# A nanobody against a cyanobacterial DUF1257 protein

A glutamate on a surface loop is the most distinctive residue of this site on a DUF1257 domain-containing protein from Oscillatoriaceae. Beside it lie a patch of leucine and isoleucine side chains and helical surfaces bearing both acids and lysines. All structures and binding outcomes here were computed, and none was tested experimentally.

The target sequence: MSHFSTLRTKITDAEILKTSLRDLGISVKSDADVRGYNGQRVRSDLVAVLEGEYDLGWSRNSDGTYDLIADLWGVAKKHNQTELINAINQKYAVNKTLNEVRRPGLQNANVKLVVQ

The starting nanobody, numbered sequentially rather than by an antibody scheme: QVQLVESGGGLVQAGDSLTLSCAASGRSISDYNMGWFRQHPGKEREFVASISFSGSSTYYADSVKGRFTISRDDVKNMVYLQMNSLKPEDTAVYYCAAASIARRVEPPRNIAYWGQGTQVTVSS

Predicted complex (target, then binder):
Amino acid sequence: MSHFSTLRTKITDAEILKTSLRDLGISVKSDADVRGYNGQRVRSDLVAVLEGEYDLGWSRNSDGTYDLIADLWGVAKKHNQTELINAINQKYAVNKTLNEVRRPGLQNANVKLVVQ
Amino acid sequence: QVQLVESGGGLVQAGDSLTLSCAASGRSISDYNMGWFRQHPGKEREFVASISFSGSSTYYADSVKGRFTISRDDVKNMVYLQMNSLKPEDTAVYYCAAASIARRVEPPRNIAYWGQGTQVTVSS
Repeated sequence: MSHFSTLRTKITDAEILKTSLRDLGISVKSDADVRGYNGQRVRSDLVAVLEGEYDLGWSRNSDGTYDLIADLWGVAKKHNQTELINAINQKYAVNKTLNEVRRPGLQNANVKLVVQ
Repeated sequence: QVQLVESGGGLVQAGDSLTLSCAASGRSISDYNMGWFRQHPGKEREFVASISFSGSSTYYADSVKGRFTISRDDVKNMVYLQMNSLKPEDTAVYYCAAASIARRVEPPRNIAYWGQGTQVTVSS
């Protein structure tokens, strides 16, 4: 039986997501399997490798958004999955904002962001 | 690159209390699970306590439960270990440790950054 859940996200930029995971010190794989219960695996476009036997994955929808794919019950054995996912989404939102400021047309602007 | 510096170690009597501090620099500890390890003479480092990056979860080795309390102050970039009811077997070098939010602190192989250690000696 599959224990994988699929949750829609507002993530649209895979490169910013990769950067965000790496900023959090999370190992990243592209086009790889997400580990689940009892050795089950689901292929996804991007995988965050977690301590333990379970991962988080993201796969791109036709509308350009990414779904989160994970055995969240399994992830919860070693992590607070809600807080971990929130931290990833928050880092993504911050990095997406910083990327908008750093675009070539804005590089000479006197813009300062406070990032927590 | 995170640098961790422990302080607050020293010589105390059995039954005393002591607070260890860990000052972090280079990056905010808000992105890390934080913890304390200790190393007894001639032994390997052993897990003492950890606190999740959000502060919502704490974990303790059985030998210190009810006596030690870990806390964090992300504004000051500090981690603390309050040690109460100290025993001679608590004598060790204590290390501050940081792990990615994707890794639990408990296994020492998961630690990305270590402090240099502070000696705690508990005399009987």

In the starting model, the nanobody's CDR3 lay along that glutamate, E51, and set I101 against target L24, I26 and L84. CDR2 met the target helix carrying E83 and A87, while CDR1 reached target D23, L24 and K91. Each step made one or two swaps in the parent, meaning the best nanobody up to that point.

## The edge near D23 and the CDR3 loop

The first step combined R27Q in CDR1 with R104W in CDR3. R27 had hydrogen-bonded to the backbone of target D23, and R104 had rested against target E51 and K78, uncomfortably near the lysine's positive charge. Given these swaps, predicted binding dropped sharply. The variant could not be placed with confidence, so there were no new contacts to read. Tryptophan removed the like-charge pairing but also a positive charge near E51, though either swap could have been responsible.

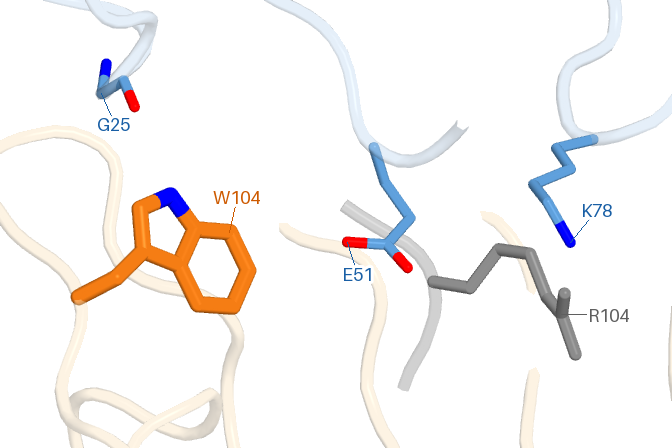
R104W laid onto the parent's pose near G25, E51 and K78, with the old side chain gray, the new one orange and target residues blue. Each close-up shows one of several predicted models, with close polar atoms joined by dashes; the text follows the consensus of the predictions, so the two can differ.

Next came R27H with R103S, replacing the arginine bonded to target D23 and a CDR3 arginine that leaned on target E51. Carrying both, the nanobody was predicted to be a stronger binder, and it became the parent. H27 only grazed D23, and S103 just brushed E51 and H79 of the target. Thinner contacts do not explain a gain. Shedding two long, flexible cations may have helped, but the credit cannot be divided.

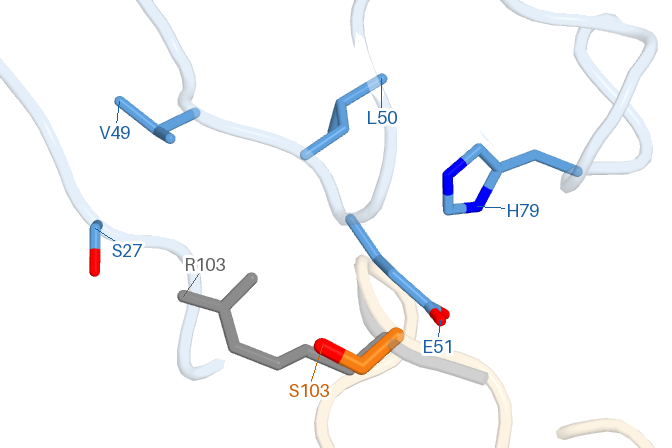
R103S, with target V49, L50, E51 and H79.

S100T then altered a CDR3 serine that sat against target G25 and hydrogen-bonded to its backbone. According to the prediction, this variant bound better than the parent, and it was carried forward. T100 still lay against G25, but without the hydrogen bond. Glycine leaves its backbone exposed, and threonine's extra methyl may have fitted that surface well, or its branching may have steadied the loop.

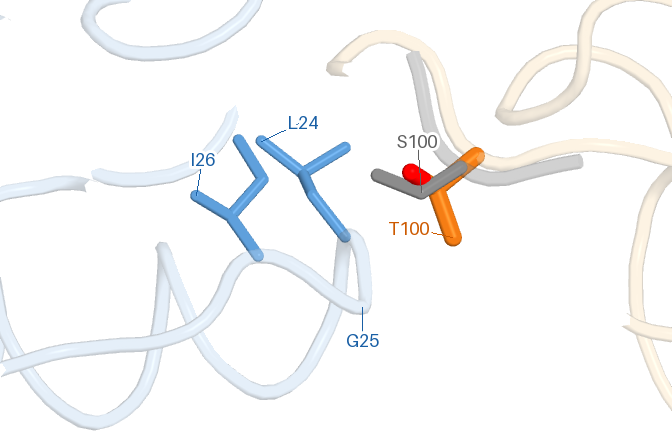
S100T beside target L24, G25 and I26.

## The E83 helix and the surface by L50

The following step paired S54H with A102M. In CDR2, S54 had hydrogen-bonded to target E83. In CDR3, A102 had nestled against target I26 and L50 while making a main-chain hydrogen bond with E51. Modelled binding fell steeply, and the parent stayed. No dependable pose emerged. Both swaps put a large side chain where a small one had been in close contact, so crowding at either position was plausible.

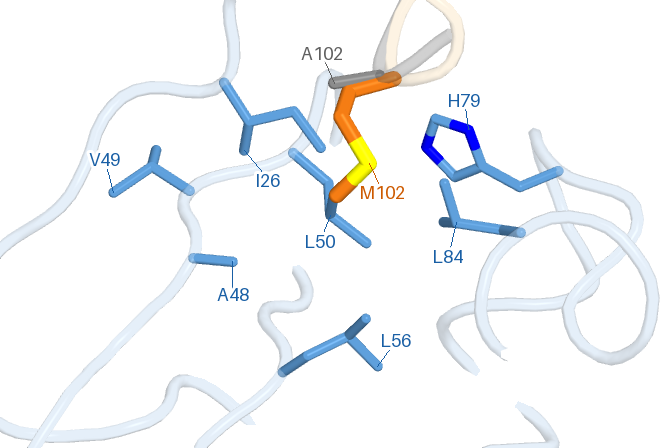
A102M laid onto the parent's pose, among target I26, V49, L50, H79 and L84.

F53L and T100V changed the CDR2 phenylalanine lying on target E83 and A87 and the threonine over target G25. With this pair, the nanobody was expected to be a far weaker binder, and its position on the target became uncertain. Both swaps look conservative, but leucine lacks a flat ring to lay on a helix, and valine keeps threonine's shape without its hydroxyl. Either loss might have mattered.

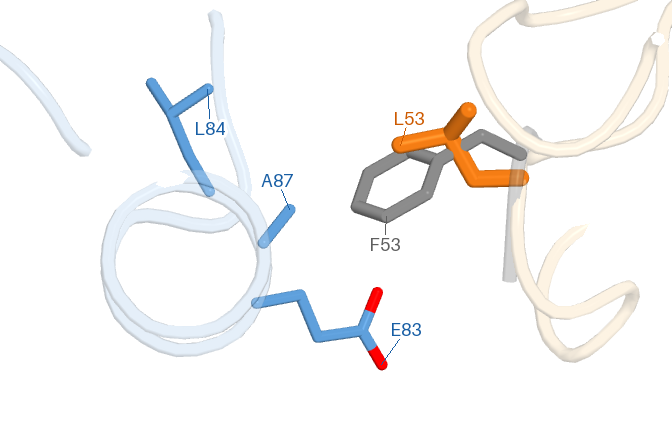
F53L laid onto the parent's pose, facing target E83, L84 and A87.

F53Y with S54P changed adjacent residues, the ring on target E83 and A87 and the serine bonded to E83. The prediction had this variant binding much worse than the parent, with no trustworthy arrangement of the complex. Tyrosine preserved the ring and added a hydroxyl, whereas proline removed a hydrogen-bond donor and constrained the backbone. Proline seemed the likelier culprit, though this step did not separate them.

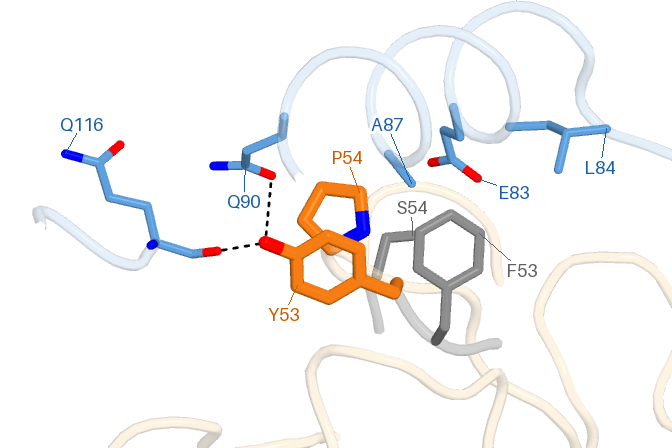
F53Y and S54P, with target E83, L84, A87 and Q90.

A102Y was tried alone, at the alanine tucked against target I26 and L50. Computed binding dropped heavily, and the model no longer settled on a pose. Here the loss belonged to one swap. A main-chain hydrogen bond like that between A102 and E51 holds two chains very close, which probably left room for a methyl group but not an aromatic ring.

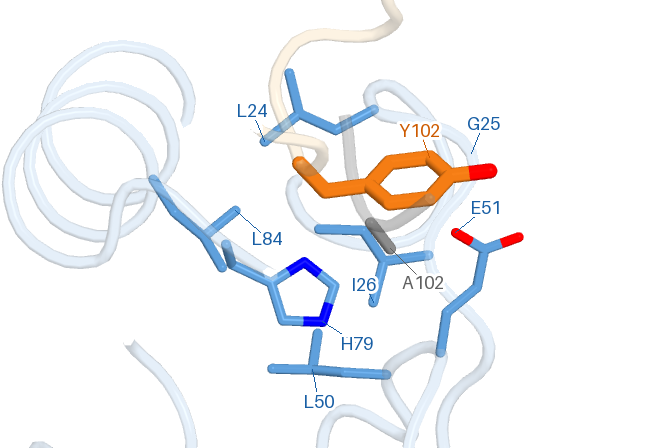
A102Y, with target I26, L50, E51, H79 and L84.

## Around L24, K91 and the helical face

D31E was combined with T100N. The CDR1 aspartate had lain against target L24 and formed a salt bridge with target K91, while T100 covered G25. So altered, the nanobody was modelled as a much weaker binder than the parent, and it could not be reliably positioned. Glutamate kept the charge but moved it outward by one carbon, and asparagine gave up threonine's methyl and branching. A poorer fit at either site could account for the result.

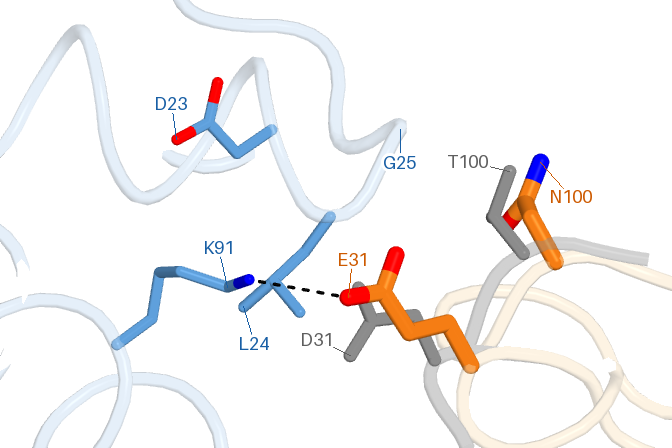
D31E and T100N near target D23, L24, G25 and K91.

T100N appeared again with F53A, so that both the threonine on target G25 and the ring on target E83 and A87 were replaced. By the prediction, this variant bound far worse, and its docking was unresolved. Alanine would have left most of the ring's footprint on the helix uncovered, although the asparagine may also have contributed.

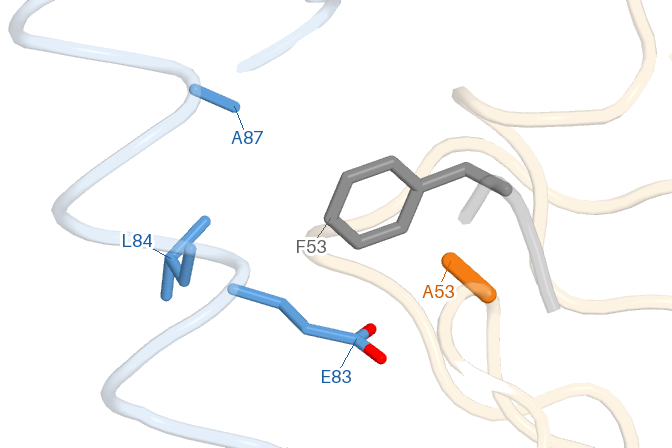
F53A opposite target E83, L84 and A87.

D31M and R104H replaced two charged residues. D31 paired with target K91 and touched L24. In this parent, R104 made a salt bridge and a backbone hydrogen bond with target E51, and lay against both E51 and the like-charged K78. Predicted binding fell a long way, leaving no credible pose. Methionine is uncharged and histidine mostly so, and the likely cost was the loss of salt bridges at separate ends of the site.

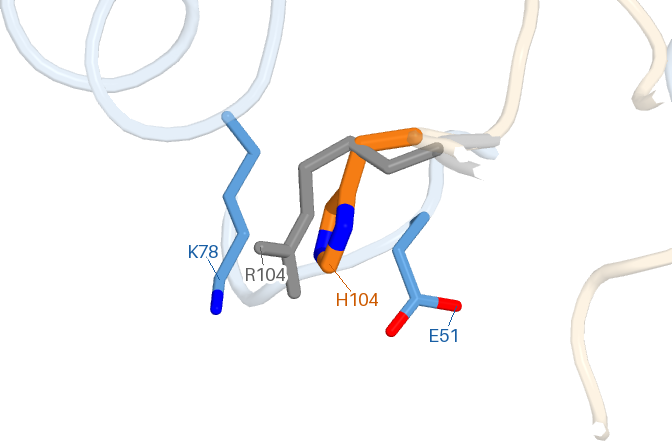
R104H beside target E51 and K78.

F53K on its own exchanged the ring over target E83 and A87 for a lysine. Carrying it, the nanobody was computed to be a much poorer binder, with no well-defined place on the target. A lysine might in principle have paired with E83. The result suggested that a broad nonpolar surface against the helix was worth more here than a complementary charge.

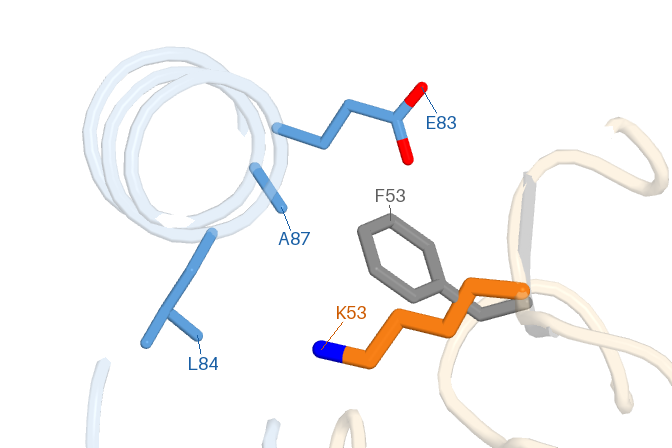
F53K laid onto the parent's pose, by target E83, L84 and A87.

D31E and A102M were then brought together, lengthening the aspartate at target L24 and K91 and the alanine at target I26 and L50. The model had this variant binding far worse than the parent and gave no firm pose. Each swap had already appeared in a poorly predicted pair, but neither had been tried alone. Crowding by methionine would agree with what tyrosine did at position 102.

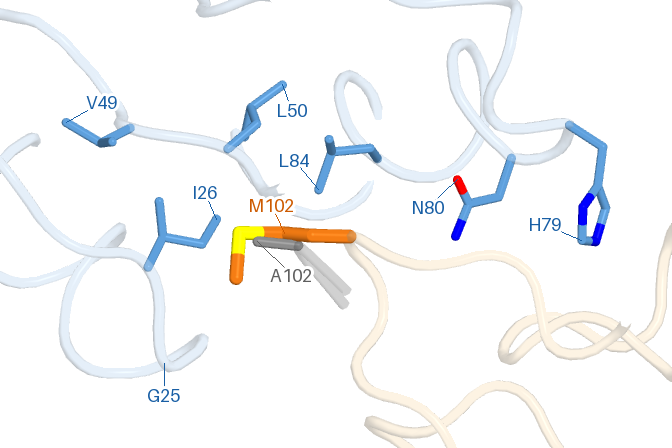
A102M, with target G25, I26, V49, L50 and H79.

## The rim by K78 and N80, and the neighbouring E83

S57E and P107S changed peripheral residues. S57 in CDR2 had no persistent contact with the target, and P107 in CDR3 only skimmed target E51. Given these swaps, predicted binding rose, and the variant became the parent. E57 lightly touched target N80, while S107 made no lasting contact.

The clearer change was at the nanobody's R104, which gave up its salt bridge with E51, lost its like-charge approach to K78 and gained a hydrogen bond to the K78 backbone. Removing the proline may have let CDR3 settle differently, but the two swaps were not separated. Evidently that salt bridge was dispensable in this setting.

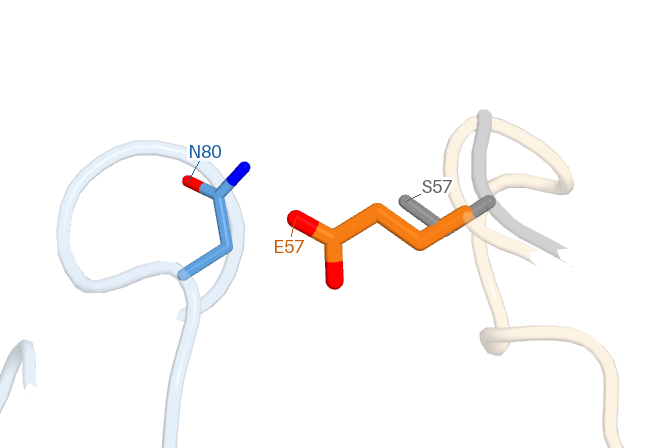
S57E near target N80.

S54P was next made alone, at the serine hydrogen-bonded to target E83. With this swap, the nanobody was predicted to be a far weaker binder, and no convincing complex was found. Proline cannot donate a hydrogen bond to the carboxylate and may also have distorted the CDR2 turn. It could therefore have sufficed for the earlier loss with F53Y, leaving the tyrosine's own effect unknown.

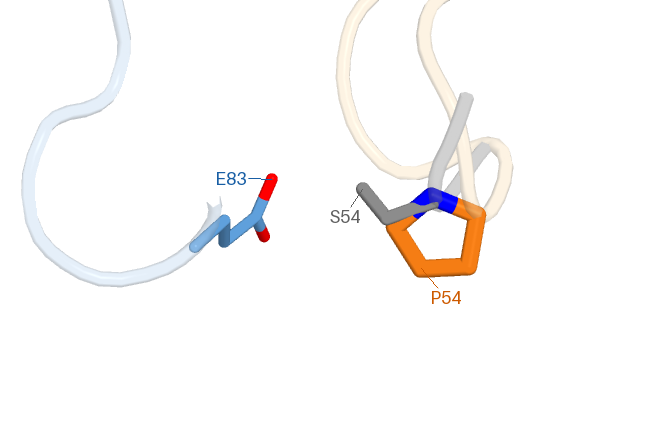
S54P laid onto the parent's pose, next to target E83.

T100S with R104W restored the original serine over target G25 and replaced the arginine that lay on target K78 and hydrogen-bonded with both K78 and E51. According to the prediction, this variant bound much worse than the parent, although its contacts could still be read. S100 regained the bond to the G25 backbone. W104 spread across target E51, G52, K78 and H79 and kept a bond to the K78 backbone.

However, position 104 lost its backbone bond with E51, and the nanobody's N110 lost both its hydrogen bond and its packing with that glutamate. The bulky ring may have disturbed the polar contacts around E51, while the serine undid an earlier gain. Touching more of the target did not make up for this.

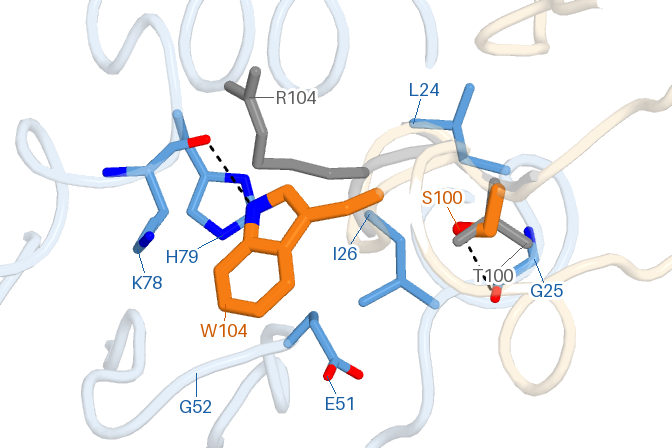
R104W and T100S, with target L24, G25, E51, G52, K78 and H79.

## Across the helices and the central loop

F53L was paired with R104S, shrinking both the ring on target E83 and A87 and the arginine between target E51 and K78. Expected binding dropped sharply, and the pose was left in doubt. Serine would be too short to reach along K78 as arginine had, and leucine would cover the helix differently. The share of each remained unknown.

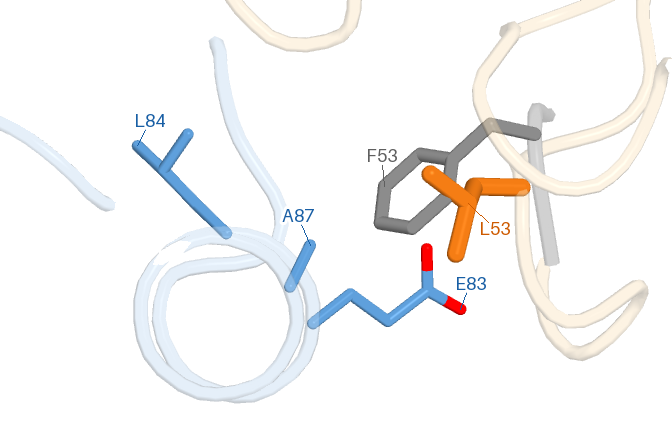
F53L against target E83, L84 and A87.

F53R and T100H replaced the phenylalanine on target E83 and A87 and the threonine on target G25. Bearing these, the nanobody was modelled as a far weaker binder, without a reliable orientation. Arginine, like lysine before it, put a charge where a nonpolar ring had been, and histidine may have been too large to sit so near the G25 backbone.

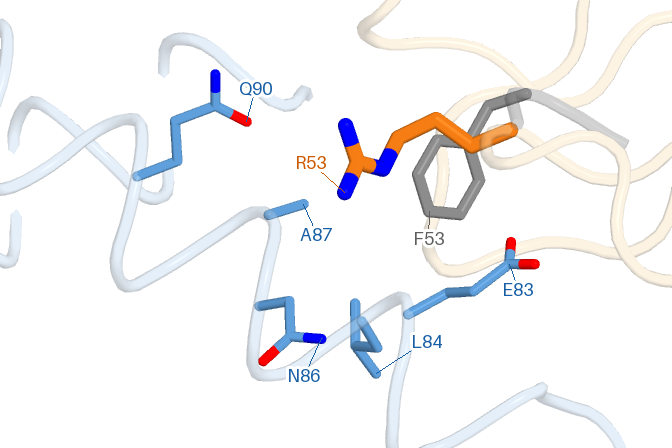
F53R, with target E83, L84, N86, A87 and Q90.

D31S alone removed the carboxylate that paired with target K91 from the residue resting on L24. The prediction put its binding far below the parent's, and the complex could not be modelled with confidence. This tied a loss directly to position 31. Serine is small and polar but uncharged, so the missing salt bridge was the likeliest cause.

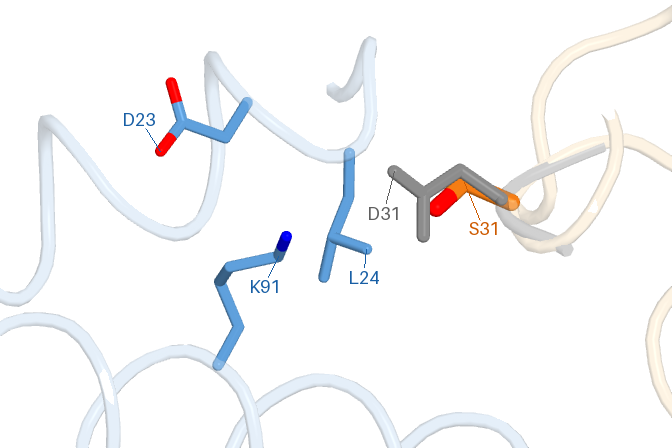
D31S near target D23, L24 and K91.

S54R and A102D changed the serine bonded to target E83 and the alanine against target I26 and L50. Given this pair, computed binding fell steeply, with no secure pose, and the parent was kept. Arginine complemented E83 in charge but may have been too long for the serine's place. Aspartate would have pressed a negative charge onto nonpolar residues, close to target E51.

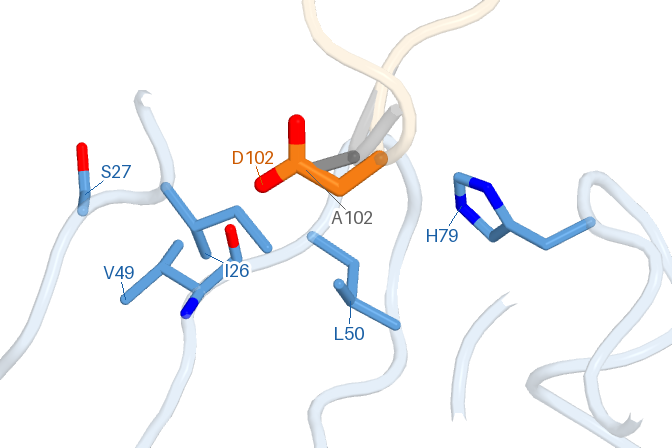
A102D laid onto the parent's pose, by target I26, V49, L50 and H79.

## The resulting interface

The best design carried R27H, S57E, S100T, R103S and P107S. It was predicted to bind far better than the starting nanobody, with a confidently modelled interface.

Its sequence: QVQLVESGGGLVQAGDSLTLSCAASGHSISDYNMGWFRQHPGKEREFVASISFSGSETYYADSVKGRFTISRDDVKNMVYLQMNSLKPEDTAVYYCAAATIASRVESPRNIAYWGQGTQVTVSS

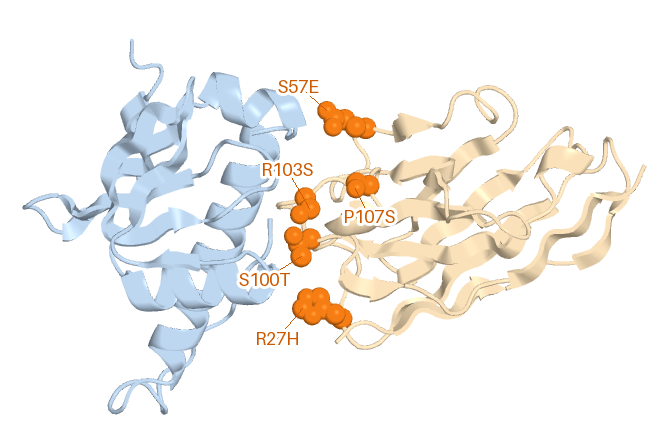
The final complex, with the target pale blue, the nanobody pale orange and the side chains that differ from the start as orange spheres.

The predictions favored a nonpolar centre on this target. Nanobody I101, which was never varied, lay on target L24, I26 and L84. Next to it, they preferred a small alanine at 102, where the main chain bonded to E51, and threonine over serine at 100, against G25.

Around that centre, the favored design held an aspartate at 31 for target K91, a phenylalanine at 53 over E83 and A87, and small hydroxyl side chains at 54 and 56 for E83. R104 and N110 supplied hydrogen bonds around target E51 and K78. Positions 56 and 110 were not varied, and the case for arginine at 104 rested on paired swaps.

The predictions argued most directly against bulk at 102, lysine in place of the ring at 53, proline at 54 and loss of the acid at 31. They left room for change at the lightly engaged positions 27, 57, 103 and 107, and favored keeping the close-fitting contacts over introducing larger side chains.